# Engineering a minibinder against an agglutinin C-terminal domain-containing protein

The target is an agglutinin C-terminal domain-containing protein from a viral metagenome, or possibly one domain of it.

Target sequence: MMQTLITKVNRTIEIANSRQILAPPTFSMPKMKSLALYGLLHSSINPGIPVYLSDKDYDICPKSKMIAVLALDLTNKFTYAEDEYDCDDFAYRLMGQLSVPGWADIAFGVAWSPTHAFNVYCDGSILYYIEPQTDILLPFEKKESQYYPLRFLTM

Starting minibinder: NEIKKAILFIIKILESGRDEPTKEEEKEFSKFKIEKNKKLFGFFIAFLNFNDPRLAKVAFKLLKSQGSSFPFFHF

Predicted structure:
């Protein structure tokens, strides 16, 4: 059982470390304290699940700028293949692509539902989901779907 | 790859049947430079918790021993 987890960890690290270099943002971002981000998340998701916030301060990327960086389309150019990428790998790769200087501290991460792994992003007011295979970005809804309810969320 | 080493180290502690790190393990963990990519490390703690919550607890005990300021929330 632990050997299977070790194999998953090694593969996931390889996926998350596969990245293209993004230029740093040319705009400044306001900051949000993790406690405030937690309050927003708590009101936006189903209760009783773990939420990990990796930092105490987050950069708030405006929605228009988030859409612009997603339009670089780095992750969804890969053809889905069961022997190379499953649907979860796209979420991990997109997380890894934004884990570069200037972008790494934005309120962006990964969430899991019972059936899907995907990305999440907060603009300081609203929680959004991002479908990593298409880069579609829409407000997160507390409504049964492939994105809800959540089992786990990290930023 | 410091994040990979740190995550695998946490897994090995739980493999030993313990959820309380030894002082020697705390010292060894302090050598990993996880601060260079907090988001990636946090992601893997969440990933571990999804698979076995005891792994996240070991990670938190190690972080606490380092005086870490990482804000981790449970709900």
């Amino acid at each position: 059982m632990m050997q299977t987890l070790i194999t998953k960890v090694n593969r996931t690290i390889e996926i998350a470390n596969s990245r293209q270099i993004l230029a740093p943002p040319t705009f400044s971002m306001p900051k949000m304290k993790s406690l405030a981000l937690y309050g927003l998340l708590h009101s936006s998701i189903n209760p009783g699940i773990p939420v990990y916030l990796s930092d105490k301060d987050y950069d708030i990327c405006p929605k228009s700028k988030m859409i612009a960086v997603l339009a670089l389309d780095l992750t969804n150019k890969f053809t889905y293949a069961e022997d190379e990428y499953d649907c979860d790998d796209f979420a991990y790769r997109l997380m890894g692509q934004l884990s570069v200087p200037g972008w790494a501290d934005i309120a962006f991460g990964v969430a899991w539902s019972p059936t899907h792994a995907f990305n999440v992003y907060c603009d300081g007011s609203i929680l959004y989901y991002i479908e990593p295979q298409t880069d579609i970005l829409l407000p997160f809804e507390k409504k049964e779907s492939q994105y809800y309810p959540l089992r786990f969320l990290t930023m | 790859n410091e994040i990979k080493k740190a995550i695998l180290f946490i897994i090995k502690i739980l493999e030993s049947g313990r959820d309380e790190p030894t002082k020697e393990e705390e010292k060894e963990f302090s050598k990993f430079k996880i601060e260079k990519n907090k988001k990636l490390f946090g992601f893997f703690i969440a990933f571990l918790n999804f698979n076995d919550p005891r792994l996240a607890k070991v990670a938190f005990k190690l972080l606490k021993s380092q005086g870490s300021s990482f804000p981790f929330f449970h709900f």

Every structure and outcome here is a computed prediction, untested by experiment.

## Helix 3 and the C-terminal region

Step 1 is Phe75Met. The binder's last residue only grazes the target's Gly48, Ile49 and Pro50. Predicted binding is equivalent to that of the starting design, which remains the current lead. Methionine reaches the target's Tyr38, Leu41, His42, Ile45 and Val51 and makes backbone hydrogen bonds with Gly48 and Ile49. Contacts from a mobile chain end may simply be worth little.

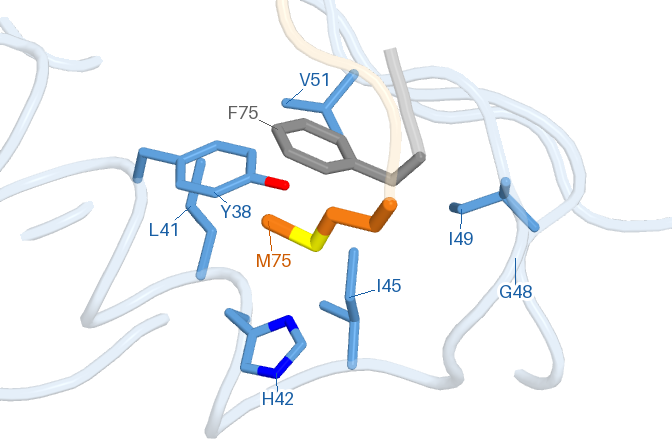
Phe75Met near the target's Tyr38, His42 and Val51, with the old side chain gray, the new one orange and target residues blue. These views use one predicted model apiece and draw its polar contacts as dashes; only those that persist from model to model count as bonds in the text.

Step 2, Ala46Ser, alters a helix 3 residue resting against the target's Tyr52 and Thr154. The change sharply decreases predicted affinity, and no reliable complex emerges. Serine is scarcely larger than alanine, so the likely costs are a partly buried hydroxyl and a weaker preference for helix.

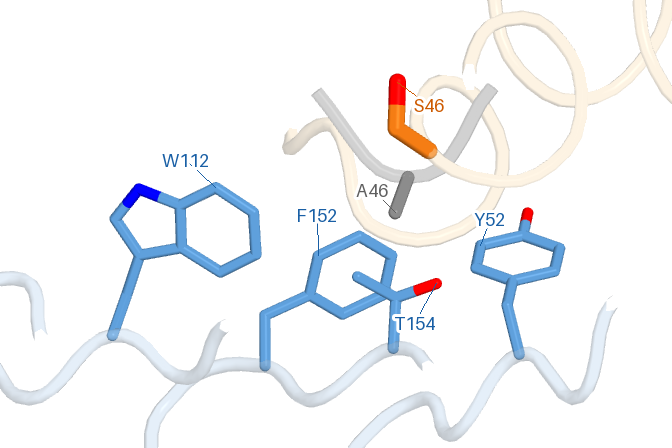
Ala46Ser laid onto the earlier pose, with the target's Tyr52, Trp112, Phe152 and Thr154.

Step 3 is Phe60Ile/Phe70Leu. Phe60, in helix 4, contacts the target's Tyr52, while Phe70, in a loop, brushes its Ser54. The computed verdict on binding is neutral. Leu70 settles against Ser54, Ile60 has no lasting contact, and the binder's Ala46 and Asn49 leave Tyr52. Gains and losses may cancel.

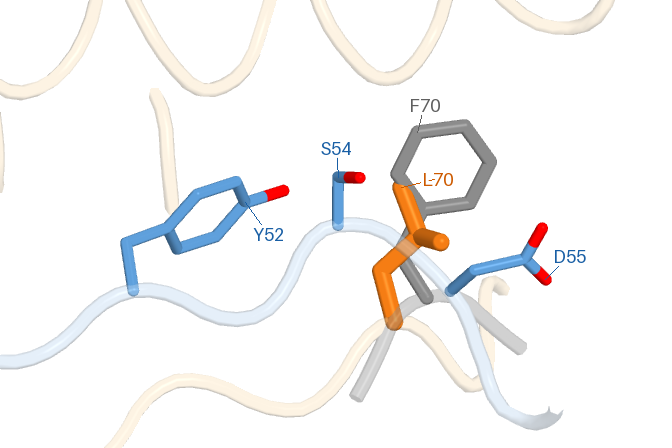
Phe70Leu beside the target's Tyr52, Ser54 and Asp55.

Step 4, Phe60Leu, changes that neighbor of the target's Tyr52 on its own. It is expected to leave binding about unchanged. Leucine also fails to hold on to the target, and the binder's Leu14 loses the target's Met2. Both substitutions at position 60 suggest that its aromatic contact is dispensable.

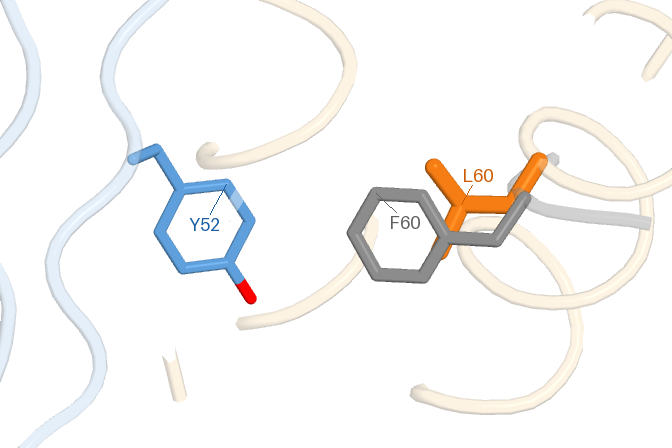
Phe60Leu and the target's Tyr52.

## Helices 1 and 3

Step 5 is Ile7Leu/Ile11Val, in helix 1. Ile7 lightly meets the target's Val9, and Ile11 lies against its Ile6 and Val9. For this variant, predicted binding strength shrinks, and the binder cannot be placed with confidence. Both replacements stay hydrophobic, so shape or reach probably matters here, though neither is tested alone.

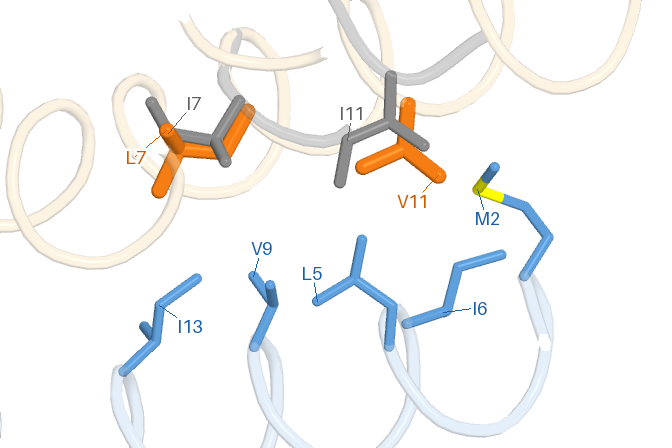
Ile7Leu/Ile11Val facing the target's Met2, Leu5, Ile6 and Val9.

Step 6 is Gly42Leu/Phe50Lys, in helix 3. Gly42 sits just within reach of the target's Ser54 and Thr154, and Phe50 leans on its Arg151 and Phe152. The pair is predicted to bind worse than the current lead, with no dependable binding geometry. Leucine may crowd a tight spot, or lysine may be a poor substitute for a ring beside a positively charged arginine.

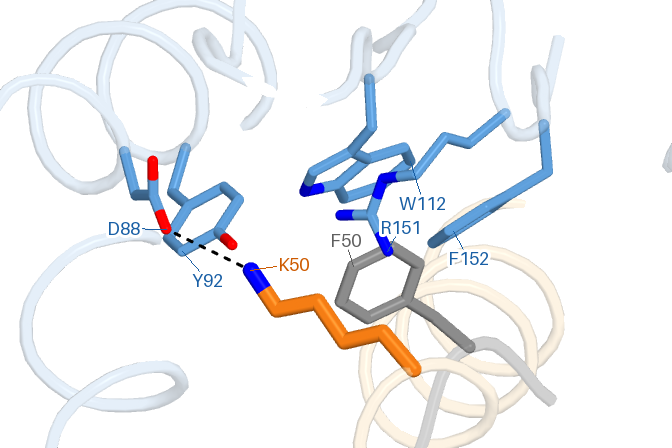
Phe50Lys among the target's Tyr92, Trp112, Arg151 and Phe152.

Step 7, Lys4Phe/Leu14Gln, changes helix 1 residues that touch the target's Ile13 and Met2, respectively. Together they greatly decrease the computed affinity and leave the docking uncertain. A ring may fit badly at position 4, or glutamine may disrupt hydrophobic packing at position 14.

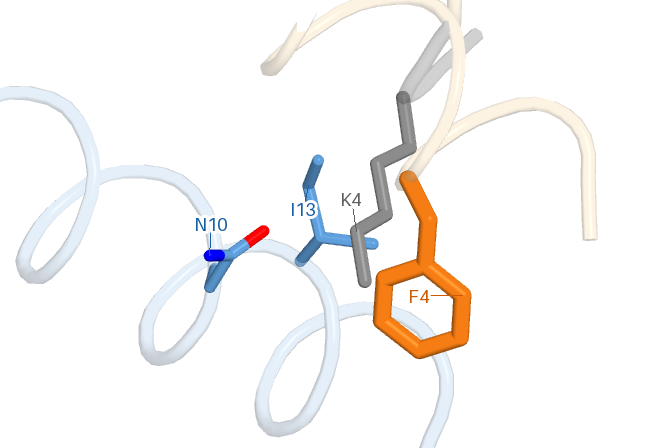
Lys4Phe laid onto the earlier pose, near the target's Asn10 and Ile13.

Step 8 is Lys39Val. This helix 3 lysine contacts the target's Ala104 and donates hydrogen bonds to the backbone of Ile106 and Phe108. The predicted verdict is strongly unfavorable, and no convincing complex forms. Valine has neither the length nor the amino group to reach backbone carbonyls, so the replacement probably removes an anchor.

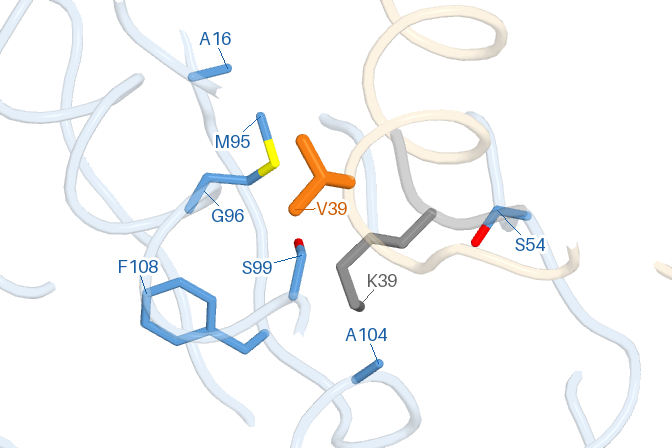
Lys39Val laid onto the earlier pose, with the target's Met95, Ser99, Ala104 and Phe108.

Step 9 is Lys38Thr/Leu55Ile. Lys38, in helix 3, forms a salt bridge with the target's Asp55, while Leu55, in helix 4, skims its Leu5. The expectation is that binding weakens. Thr38 offers Asp55 an uncharged hydrogen bond, and Ile55 brushes the target's Met2. The binder's Leu48 and Phe75 gain contacts, but its Phe43 and Phe47 lose some. The missing charge pair and loosened aromatic packing are both plausible causes.

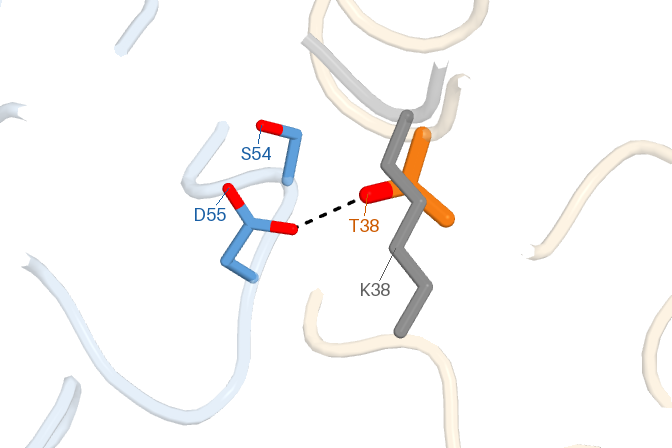
Lys38Thr beside the target's Ser54 and Asp55.

Step 10, Glu15Arg, reverses the charge of a helix 1 residue next to the target's Met2. Modelled binding strength persists at about the same level. Arginine keeps Met2 and also reaches the target's Ile6. Neither partner has a charged side chain, which may explain the indifference.

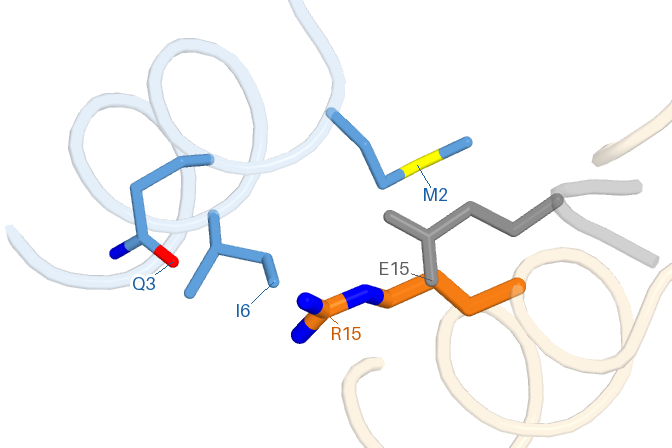
Glu15Arg with the target's Met2, Gln3 and Ile6.

## Around the target's Tyr52

Step 11 is Pro71Asp, in the binder's strand, where proline contacts the target's Ser54, Asp55 and Lys56. Predicted binding matches that of the current lead, still the starting design. Aspartate retains only Lys56, so the proline's other contacts appear to contribute little.

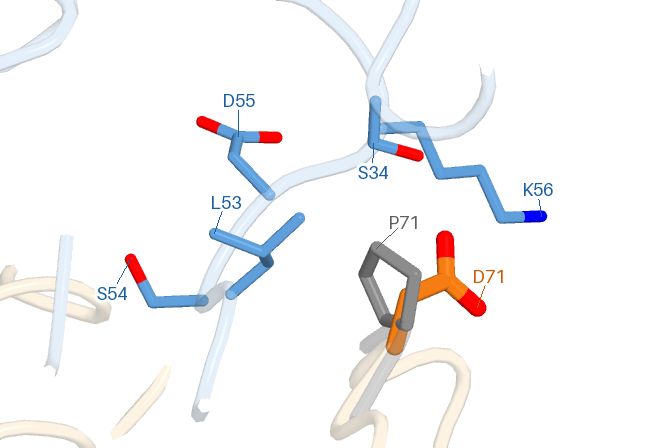
Pro71Asp near the target's Ser54, Asp55 and Lys56.

Step 12 is Leu40Val/Asn49Tyr, in helix 3. Leu40 touches the target's Met95, and Asn49 its Tyr52 and Phe152. The change increases predicted affinity, and this variant becomes the current lead. Val40 only grazes the target's Ala16, while Tyr49 rests against its Pro50 and Phe152. Helix 1 also shifts, bringing the binder's Ile3 to the target's Ile13. An aromatic ring should suit proline and phenylalanine neighbors, but the credit belongs to the pair.

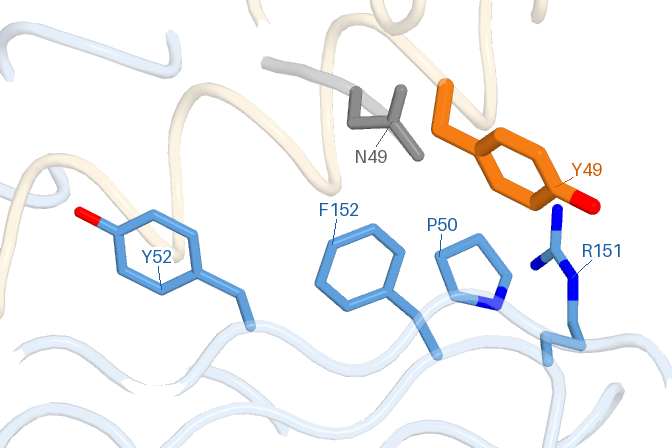
Asn49Tyr with the target's Pro50, Tyr52, Arg151 and Phe152.

Step 13 is Gly42Asn. In the current lead, this glycine makes glancing contact with the target's Tyr52, Phe152 and Thr154. The computed verdict is very unfavorable. Asparagine presses against the target's Tyr52 and Ser54, while the binder's Ile45 loses the target's Phe152 and other contacts shift. In keeping with step 6, there is probably little room here for a side chain.

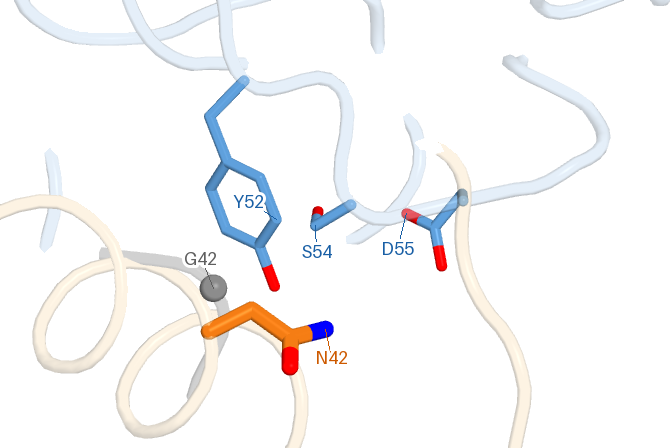
Gly42Asn, with the old binder laid onto the new pose, beside the target's Tyr52, Ser54 and Asp55.

Step 14 is Leu8Glu/His74Pro. Leu8, in helix 1, meets the target's Met2 and Ile6, while His74, in the tail, lies against its Tyr38 and hydrogen-bonds to it. Binding is expected to weaken greatly, and no trustworthy arrangement is found. Glutamate brings charge to a hydrophobic patch, and proline cannot donate a hydrogen bond. Either could be responsible.

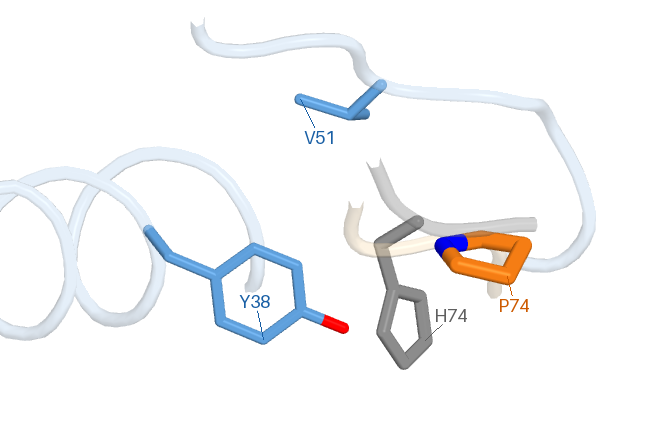
His74Pro near the target's Tyr38 and Val51.

Step 15 is Phe50Ala/Phe73Ile. Phe50 now contacts the target's Trp112, Arg151 and Phe152, and Phe73, in the strand, its Pro50, Tyr52 and Phe152. Predicted binding strength shrinks drastically, leaving the binder's placement in doubt. Removing both rings likely strips much of the packing around Phe152. Step 6 also implicates Phe50, though neither step isolates it.

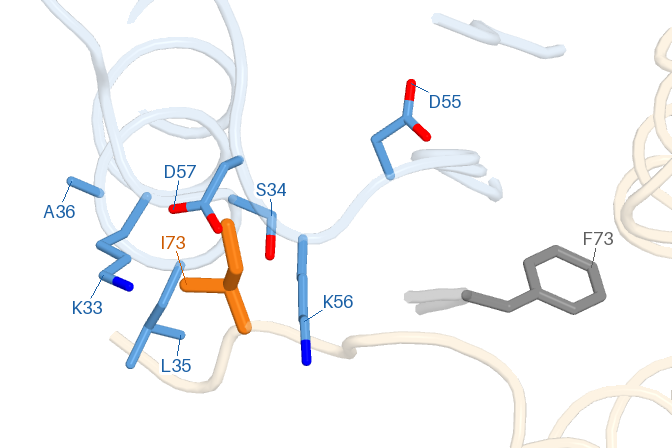
Phe73Ile laid onto the earlier pose, with the target's Ser34, Leu35, Asp55 and Lys56.

## The strand region and the helices

Step 16, Phe70Ile, replaces the loop residue that brushes the target's Ser54. The variant is predicted to bind better and becomes the current lead. Isoleucine itself makes no consistent target contact. Elsewhere, the binder's Glu35 gains a hydrogen bond to the target's Asn17, and Ile3 moves from the target's Ile13 to Val9 and Asn10. The contacts do not clearly explain the gain. Leucine here was neutral alongside Phe60Ile, so losing the ring may not be enough.

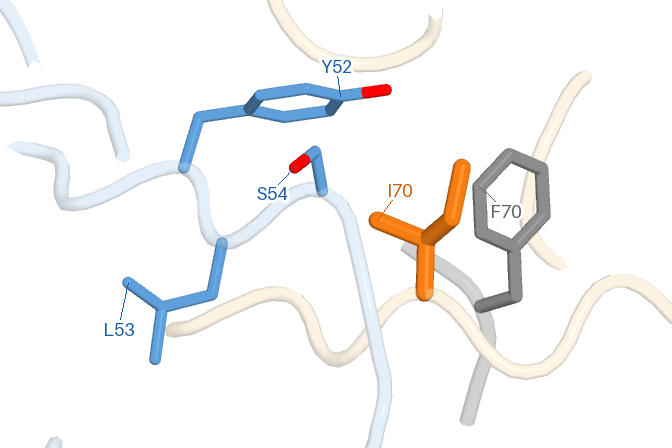
Phe70Ile beside the target's Tyr52, Leu53 and Ser54.

Step 17 is Lys4Tyr, at a helix 1 position now touching the target's Ile6. The change decreases modelled affinity. Tyrosine contacts the target's Asn10 instead, and the binder's Ile7 trades the target's Leu5 and Ile6 for Val9. Taken with step 7, this suggests that a ring at position 4 disturbs how the helix sits.

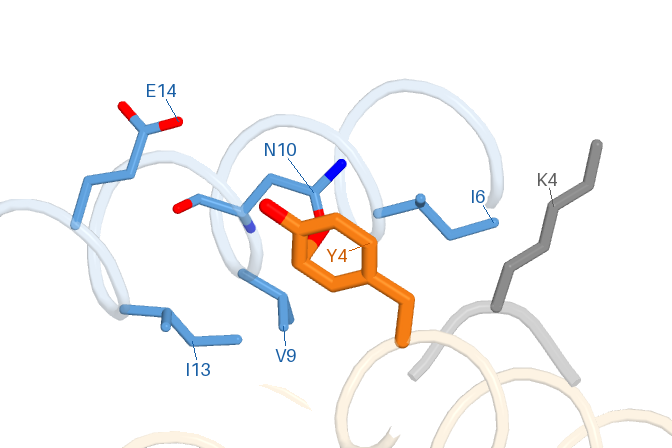
Lys4Tyr facing the target's Ile6, Asn10 and Ile13.

Step 18 is Phe41Ile/Pro71Ser. Phe41, in helix 3, only just reaches the target's Tyr52, and Pro71 now skims its Leu53. The predicted verdict is favorable, and both replacements are kept. Ile41 remains marginal, but Ser71 forms a backbone hydrogen bond with Leu53, and the binder's Lys38 gains one involving the target's Tyr52. Serine has the backbone NH that proline lacks, which may aid strand pairing. Yet aspartate has one too and was neutral in step 11, so the side chain, Ile41 or the earlier replacements may also matter.

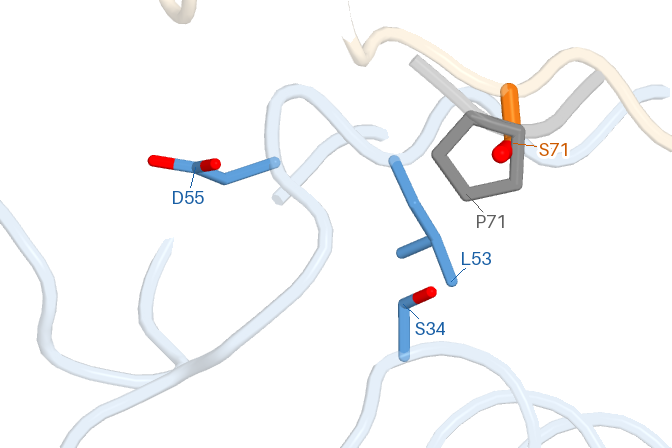
Pro71Ser with the target's Ser34, Leu53 and Asp55.

## What the target wants from a binder

The best design carries Leu40Val/Phe41Ile/Asn49Tyr/Phe70Ile/Pro71Ser. It is predicted to bind far better than the starting design, with a confidently modelled interface.

Final sequence: NEIKKAILFIIKILESGRDEPTKEEEKEFSKFKIEKNKKVIGFFIAFLYFNDPRLAKVAFKLLKSQGSSISFFHF

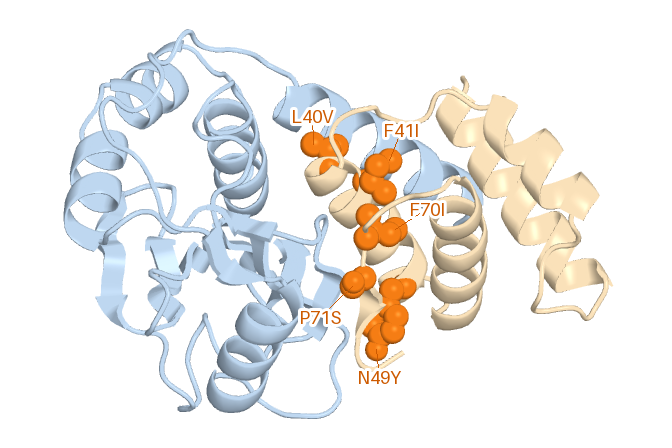
The final complex, with the target pale blue, the binder pale orange and side chains that differ from the start as orange spheres.

The predictions favor a hydrophobic face on helix 3. The binder's Phe43 and Phe47, never varied here, both meet the target's Thr12 and Tyr92, while Tyr49 and Phe50 place rings against its Phe152. Close approach appears to need glycine at binder position 42 and alanine at 46. Lys39 supplies a long donor to the target's backbone at Ala104, Ile106 and Phe108, and Lys38 pairs with its Asp55.

On one flank, the binder's Ile3, Ile7, Leu8 and Ile11 cover the target's N-terminal helix with aliphatic side chains. On the other, Ser71 and Phe73 pair through their backbones with the target's Leu53 and Val51, and His74 hydrogen-bonds to its Tyr38. Isoleucine is favored at binder position 70, where it finally contacts the target's Tyr52 and Ser54. Binder positions 15, 60 and 75 tolerate the replacements tried.

The predictions argue against enlarging binder position 42, making 46 polar, shortening Lys39 or placing a ring at 4. On the weaker evidence of paired replacements, they also discourage charge at position 8, proline at 74, loss of the charge at 38 and loss of the rings at 50 and 73.